# A nanobody against a Microbacteriaceae DUF3892 protein

The starting design was a 126-residue nanobody (VHH) that sat against a helix and the neighboring strands of a DUF3892 domain-containing protein from Microbacteriaceae. All structures and binding effects described here were computed, and none was measured.

Target sequence: MADYAVTGVTKDDDGDIVEVCGPWGKVSLVTAVQLLRIGSTFYVPLKNNRRADITEVRGTNRPYLRTNWDGTTKNNLEELDPC

Starting design: QVQLQESGGGLVQAGGSLRLSCAASGGTSSISLMAWFRQAPGKAREFAAGIFTVDGFPDYEDSVKGRFTISRDNAKNTMYLQMNSLKPEDTAVYYCAAYASTTGNKDDLDNVEIYWGKGTQVTVSS

Backbone model:
């Protein structure tokens, strides 16, 4: 299984993330969730060789993604540049 | 029911190449992921490569990355695995798998069944 660096997001008109991208290409949210479920990993690169791991959050309506960087920050995904 | 038929296995010397095929039929519009798993003697069946039907995005296990290429012909509902630079440790039975929605909506990841082919033997001699 692969480990995907996420450097950008695409948002819909409601501001919801619908795609993630990096040097490896671009995938829809559904494909990203499916990749996580089969054991691949995603992360946001941070300064000083650190990373924020991305996890699926299963809501009552649909899943979404958030970063796992502990305790101190907002969802780092929301702050990425557009794909 | 999704049905899967593998072909292309065989015996090859190390450094050689093989191309596996997996033809899918029945209910194919509900498939969200087609994949190759492999099972070496005495080991568990493990993911090798997959291709997602929504995006055409490929995913590879680290041990095959750069050597194997997965692709799909949507018109034929057929997935291919081009296996280059083969090593003896690639020796396994290779199984085609299809992840298909039971509700007909391939974006519904909560209601998915996995369909398996019968497998095809790949043997890489040193």
């Amino acid at each position: 299984m692969a480990d995907y660096a996420v450097t950008g997001v695409t948002k819909d008109d409601d501001g919801d993330i619908v795609e993630v991208c990096g040097p490896w290409g671009k995938v829809s949210l559904v494909t990203a969730v499916q990749l996580l479920r089969i054991g691949s990993t995603f992360y946001v690169p941070l300064k000083n060789n650190r990373r924020a791991d991305i996890t699926e959050v299963r809501g009552t309506n649909r899943p979404y993604l958030r970063t796992n960087w502990d305790g101190t920050t907002k969802n780092n995904l929301e702050e990425l540049d557009p794909c | 029911q999704v049905q899967l038929q593998e072909s292309g296995g065989g015996l090859v010397q190390a450094g050689g190449s093989l191309r596996l095929s997996c033809a899918a039929s029945g209910g194919t519009s509900s498939i969200s992921l087609m994949a190759w798993f492999r099972q070496a003697p005495g080991k568990a069946r493990e993911f090798a490569a997959g291709i997602f039907t929504v995006d055409g995005f490929p995913d590879y296990e680290d041990s095959v990355k750069g050597r194997f290429t997965i692709s799909r012909d949507n018109a034929k509902n057929t997935m291919y695995l081009q296996m280059n630079s083969l090593k003896p440790e690639d020796t396994a039975v290779y199984y085609c798998a299809a992840y298909a929605s039971t509700t007909g909506n391939k974006d519904d990841l909560d209601n998915v069944e996995i369909y398996w082919g019968k497998g095809t033997q790949v043997t890489v001699s040193s």

Numbering runs sequentially along each chain, without an antibody scheme. Mutations always refer to the binder, and the parent is the best design at that point.

The binder's CDR2 loop straddled helix and strands. Phe52 lay on the target's helix, Phe57 reached into a hydrophobic patch beside it, and Asp55 and Asp59 made hydrogen bonds on either side. From CDR1, Ser32 and Leu33 touched the helix, as did Asp107, Leu109 and Asp110 from CDR3. Framework residue Phe47 rested against target Met1 and Ile38.

## Candidate 1: Thr103 to Ser, Lys106 to Leu, Asp107 to Tyr

Of these CDR3 residues, only Asp107 had a steady contact, with target Val30. The combination was computed to be favorable and became the parent.

Tyr107 kept that contact, while Ser103 and Leu106 found no lasting partner. In CDR2, Phe52 gained target Ile38 and Val54 gained target Val30. An aromatic ring plausibly suits a valine neighbor better than a carboxylate does, though no mutation was tested alone.

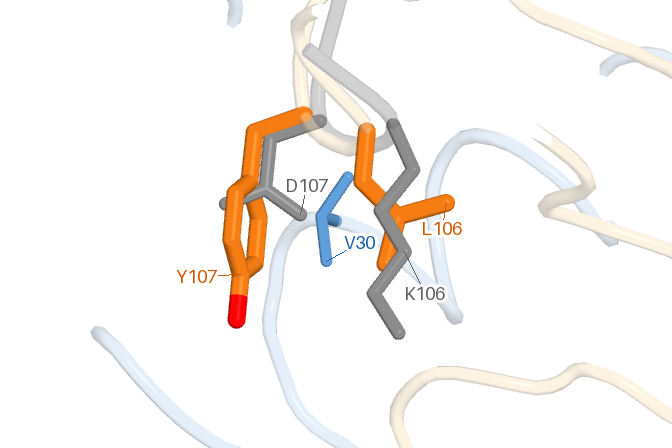
Asp107 to Tyr and Lys106 to Leu near target Val30, with old side chains gray, new ones orange and target residues blue. In every panel, a dashed line is a polar contact in that particular model; the description keeps to bonds found in a majority of the models.

## Candidate 2: Phe52 to Arg, Pro58 to Thr, Tyr107 to Gly

Phe52 had covered target Thr31, Gln34, Leu35 and Ile38, Pro58 had grazed target Tyr4, and Tyr107 had leaned on target Val30. Predicted affinity fell sharply.

No reliable pose emerged. Putting a charge on a largely nonpolar helix face and removing the ring at 107 could each have been costly.

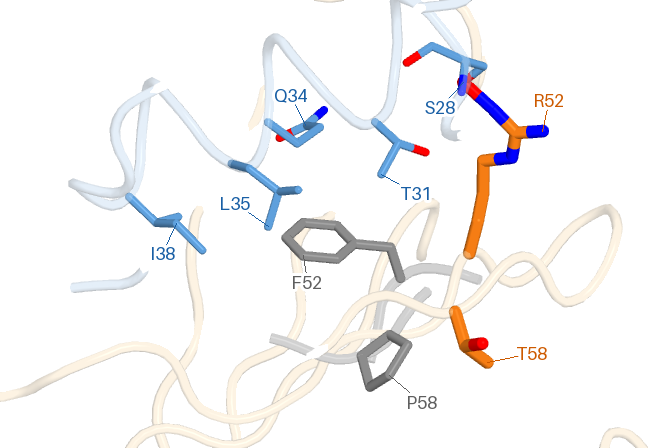
Phe52 to Arg and Pro58 to Thr, with target Ser28, Thr31, Gln34, Leu35 and Ile38.

## Candidate 3: Asp59 to Trp, Tyr99 to Ile, Asp110 to Gln

Asp59 had hydrogen-bonded to target Tyr4 and Ser40 and touched target Leu35. Tyr99 had only brushed target Ile38, and Asp110 had formed salt bridges with target Arg37 and Arg58. This candidate was much less likely to bind, by the model.

Its placement was uncertain. Tryptophan cannot accept hydrogen bonds as aspartate does, and glutamine lacks the charge for a salt bridge, so lost polar pairing may have contributed.

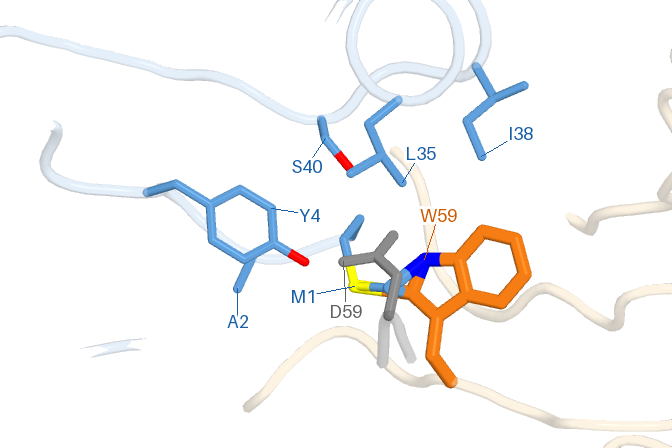
Asp59 to Trp, with target Tyr4, Leu35, Ile38 and Ser40.

## Candidate 4: Asp55 to Gln

Asp55 had sat against target Thr31, hydrogen-bonding to it and to both the side chain and backbone of target Ser28. With this mutation alone, the design ranked far lower.

The model no longer settled on a pose. A short carboxylate is well suited to accepting hydrogen bonds from hydroxyls and backbone at the start of a helix. Glutamine is polar too, but probably lacked the right reach or charge.

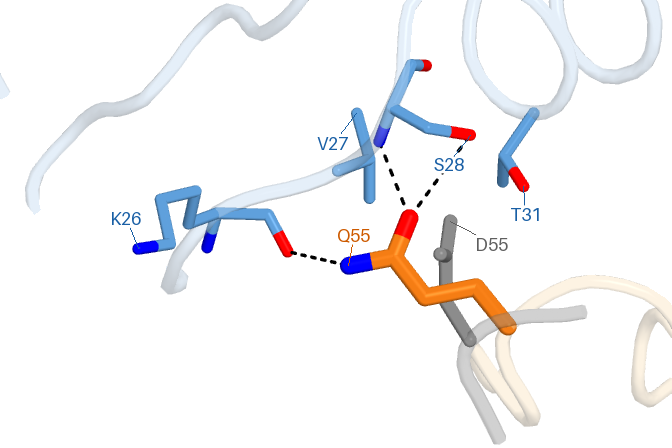
Asp55 to Gln, with target Lys26, Val27, Ser28 and Thr31.

## Candidate 5: Phe52 to Trp, Tyr107 to Leu

Both original rings had rested on the target's helix, Phe52 between Thr31 and Ile38, and Tyr107 at Val30. The pair was computed to be strongly unfavorable.

No dependable complex was predicted, although both replacements were hydrophobic. Shape may therefore have mattered: tryptophan could have crowded the helix, or leucine could have covered it less well.

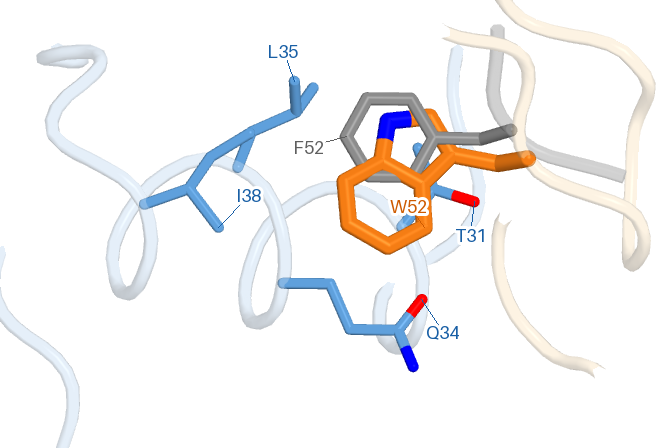
Phe52 to Trp, with target Thr31, Gln34, Leu35 and Ile38.

## Candidate 6: Ser32 to Asn, Gly56 to Ser

Ser32 had hydrogen-bonded to target Gln34, and Gly56 had had no steady contact. Predicted affinity rose, and both mutations were carried forward.

Asn32 kept the bond, added one involving backbone, and nestled against the same glutamine. Ser56 stayed clear of the target. Asp55 shifted its close contact from target Thr31 to Val27 and Ser28 while keeping its hydrogen bonds, and Leu33 left target Ile38. An amide can both donate and accept, which may suit a glutamine partner, but Ser56 could also have helped by shaping CDR2.

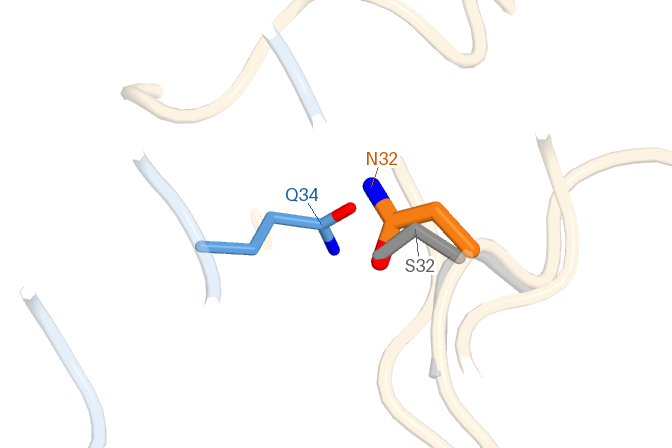
Ser32 to Asn beside target Gln34.

## Candidate 7: Asp55 to Ser, Pro58 to Gln, Asp59 to Tyr

Asp55 had bonded to target Ser28 and Thr31, and Asp59 to target Tyr4 and Ser40, with Pro58 at the fringe. The candidate ranked far below the parent.

It could not be placed with confidence. Hydroxyls apparently did not substitute for the carboxylates, though the glutamine may have shared the cost.

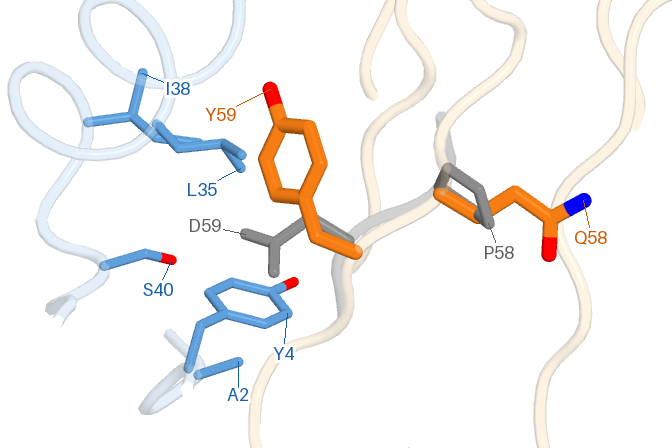
Asp59 to Tyr and Pro58 to Gln, overlaid on the parent's pose, with target Tyr4, Leu35, Ile38 and Ser40.

## Candidate 8: Ile31 to Leu, Tyr107 to Ser

Ile31 had made no lasting contact, whereas Tyr107 had covered target Val30. By the model, binding became much less likely.

The pose was unresolved. Serine offers little surface to a valine, and every attempt to shrink Tyr107 had fared badly. Each included other mutations, however, and here Leu31 might have disturbed CDR1.

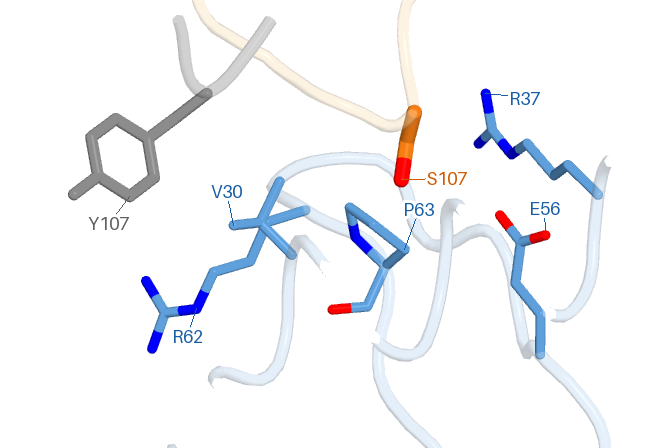
Tyr107 to Ser, overlaid on the parent's pose, with target Val30, Arg37 and Arg62.

## Candidate 9: Asn32 to Tyr, Phe57 to Trp, Asp110 to Thr

Asn32 had bonded to target Gln34, and Asp110 had paired with target Arg37. Phe57 had filled the patch formed by target Tyr4, Trp24, Val27 and Leu35. The set was computed to be unfavorable.

The binder shifted. Trp57 held the patch, reached target Thr31 and hydrogen-bonded to target Tyr4. Leu106 gained a backbone bond to target Gln34, and Tyr107 reached target Leu29 and Val33. However, Tyr32 touched the glutamine without bonding, Thr110 had no steady partner, Asp59 lost target Tyr4 and Leu35, and Phe47 lost target Ile38. These losses seemingly outweighed the gains.

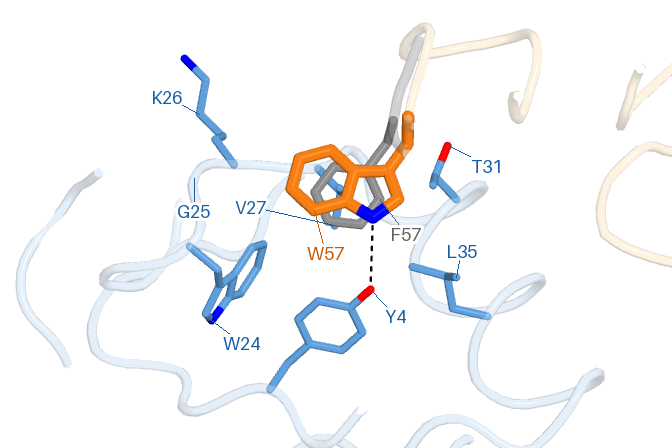
Phe57 to Trp, with target Tyr4, Trp24, Val27, Thr31 and Leu35.

## Candidate 10: Phe52 to Trp, Asp59 to Leu

Phe52 had lain along the target's helix, and Asp59 had bonded to target Tyr4 and Ser40. A steep fall in predicted affinity followed.

No trustworthy pose remained. Leucine resembles aspartate in shape but has no side-chain hydrogen bonding. Trp52 had also featured in candidate 5, so either mutation could have been responsible.

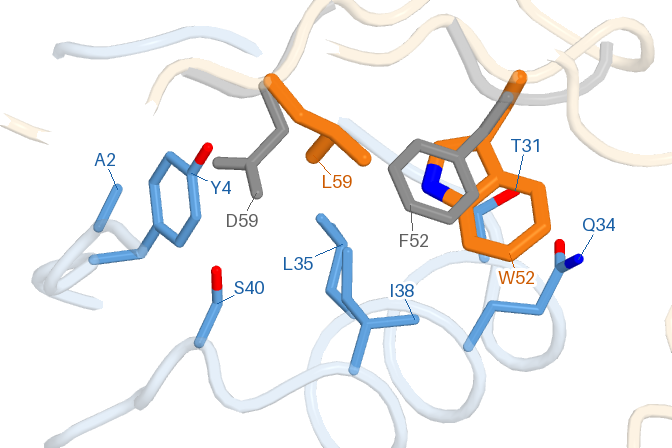
Phe52 to Trp and Asp59 to Leu, overlaid on the parent's pose, with target Tyr4, Thr31, Gln34, Leu35, Ile38 and Ser40.

## Candidate 11: Asp55 to Trp

Asp55 had been tucked against target Val27 and Ser28, bonding to Ser28 and Thr31. The mutation was computed to be highly unfavorable.

The model found no convincing arrangement. Together with the glutamine result, this suggested that the site needed a compact acceptor, and that extra hydrophobic surface was no substitute.

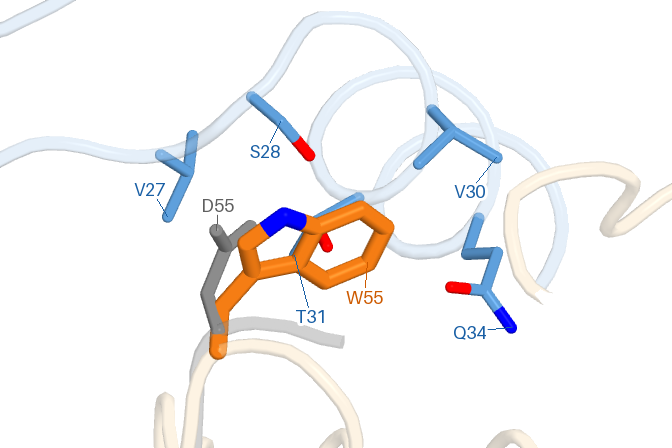
Asp55 to Trp, overlaid on the parent's pose, with target Val27, Ser28, Val30, Thr31 and Gln34.

## Candidate 12: Asp55 to Arg, Asp59 to Ser, Asp110 to Gly

These aspartates had engaged, respectively, target Ser28 and Thr31, target Tyr4 and Ser40, and target Arg37. The resulting design ranked much lower.

Its position on the target was undefined. Arginine put a long, positive donor where an acceptor had been, which might have sufficed to explain the drop.

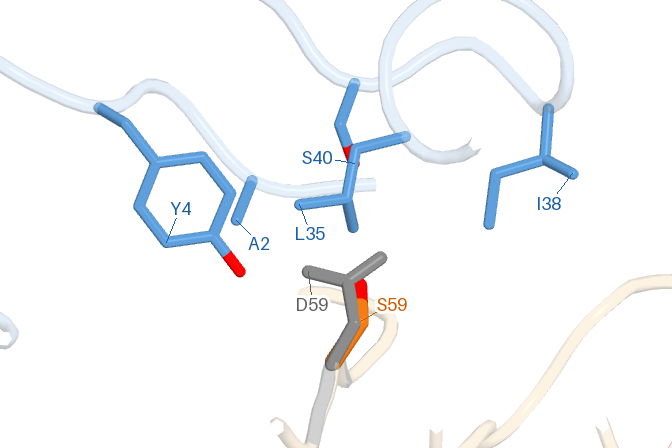
Asp59 to Ser, overlaid on the parent's pose, with target Tyr4, Leu35, Ile38 and Ser40.

## Candidate 13: Asp55 to Ser, Phe57 to Trp, Asp59 to Phe

Phe57 had occupied the patch by target Trp24, flanked by the hydrogen bonds of Asp55 and Asp59. The model judged this candidate far less likely to bind.

No clear pose was found. Trp57 had been accommodated in candidate 9, which made the loss of the aspartates the likelier cause.

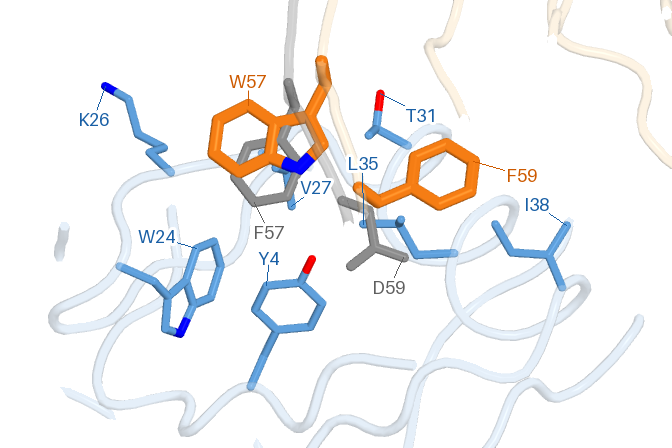
Phe57 to Trp and Asp59 to Phe, with target Tyr4, Trp24, Val27, Leu35 and Ile38.

## Candidate 14: Asp55 to Pro, Asp59 to Ala

The same aspartates had linked CDR2 to target Ser28 and Thr31 on one side, and Tyr4 and Ser40 on the other. Predicted affinity dropped heavily.

The binder again lacked a credible placement. Both replacements were small, so missing hydrogen bonds seemed a better explanation than crowding, although proline could also have bent the loop.

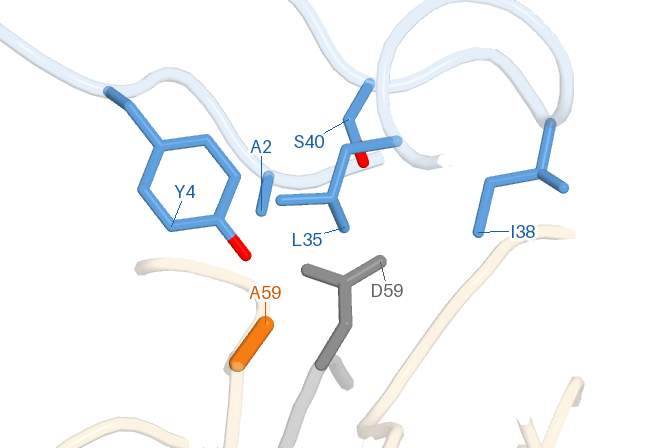
Asp59 to Ala, with target Tyr4, Leu35, Ile38 and Ser40.

## Candidate 15: Pro58 to Leu

Pro58, between Phe57 and Asp59, had only skimmed target Tyr4. The mutant ranked higher and became the parent.

Leu58 hardly touched the target either, but Phe57 gained target Thr31 and Asp59 settled against target Tyr4. Asn32 kept its hydrogen bonds but fitted less snugly, and Asp110 lost its salt bridge to target Arg37. Removing proline's backbone constraint may have let the neighboring residues seat better.

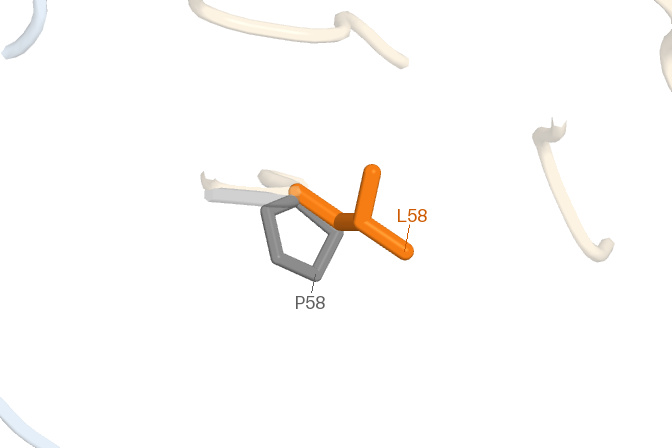
Pro58 to Leu, with no target residue near enough to draw.

## Candidate 16: Phe57 to Tyr, Leu106 to Ile, Leu109 to Glu

Phe57 had filled the hydrophobic patch, and Leu106 had grazed target Val30. Leu109 had lain on target Val30, Val33 and Gln34, with a backbone hydrogen bond to target Arg37. This combination was computed to be very unfavorable.

The predicted pose was unreliable. Burying glutamate against valines was a plausible cause, as was forcing a hydroxyl into the patch.

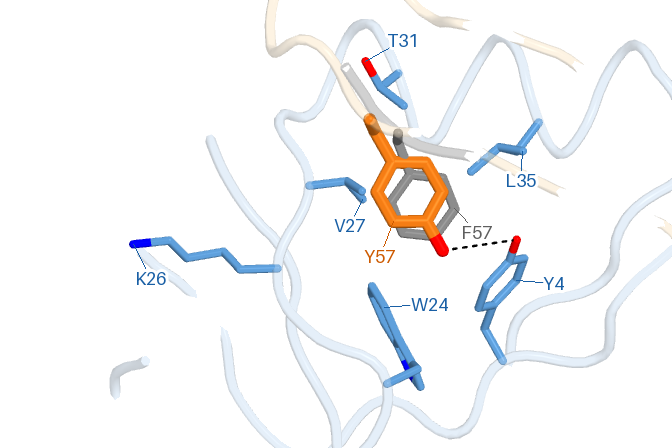
Phe57 to Tyr, with target Tyr4, Trp24, Val27, Thr31 and Leu35.

## Candidate 17: Leu58 to Trp

Leu58 had made only glancing contact with target Tyr4. With tryptophan there, predicted affinity fell substantially.

Trp58 remained peripheral. Phe52 regained target Ile38, but the backbone bond between Asn32 and target Gln34 disappeared, and Val54 left target Val30. These small changes did not explain so large a drop.

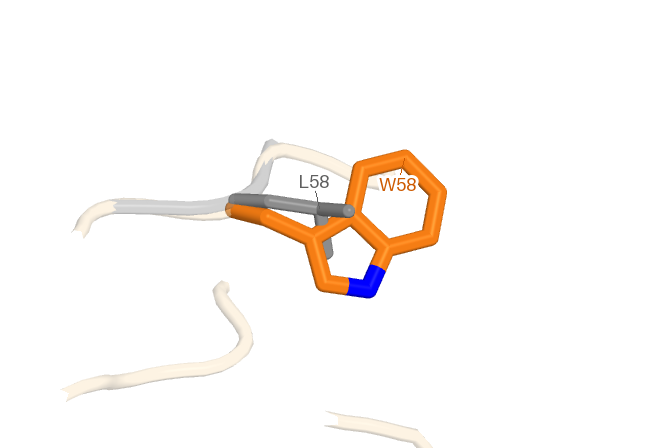
Leu58 to Trp, with no target residue within drawing range.

## The final design

Candidate 15 was the best overall, ranking far above the start with a confidently predicted interface. It carried Ser32 to Asn, Gly56 to Ser, Pro58 to Leu, Thr103 to Ser, Lys106 to Leu and Asp107 to Tyr.

Final design: QVQLQESGGGLVQAGGSLRLSCAASGGTSSINLMAWFRQAPGKAREFAAGIFTVDSFLDYEDSVKGRFTISRDNAKNTMYLQMNSLKPEDTAVYYCAAYASTSGNLYDLDNVEIYWGKGTQVTVSS

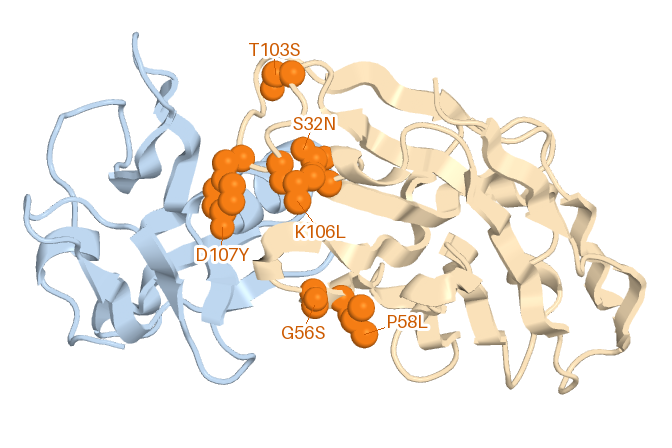
The final complex, with the target pale blue, the binder pale orange and the mutated side chains as orange spheres.

## What the target wants from a binder

The predictions favored a CDR2 with aromatic rings flanked by short acidic side chains. Asp55, facing target Ser28 and Thr31, had the firmest support, since both single replacements were very costly. Asp59, facing target Tyr4 and Ser40, also looked worth keeping, although it was never changed alone. Phenylalanine was favored at 52, on the target's helix, and at 57, in the patch by target Trp24, again on evidence from combined mutations.

Around that core, the model favored nonpolar cover of target Val30 by Val54, Tyr107 and Leu109, and an amide at 32 for target Gln34. Framework Phe47 and Glu61 held the target's N-terminal Met1. Position 58 preferred leucine to proline or tryptophan despite scarcely touching the target, and the salt bridge to target Arg37 appeared dispensable.

The predictions argued against replacing either CDR2 aspartate, enlarging Phe52, shrinking Tyr107, or putting charge at 52 or 109.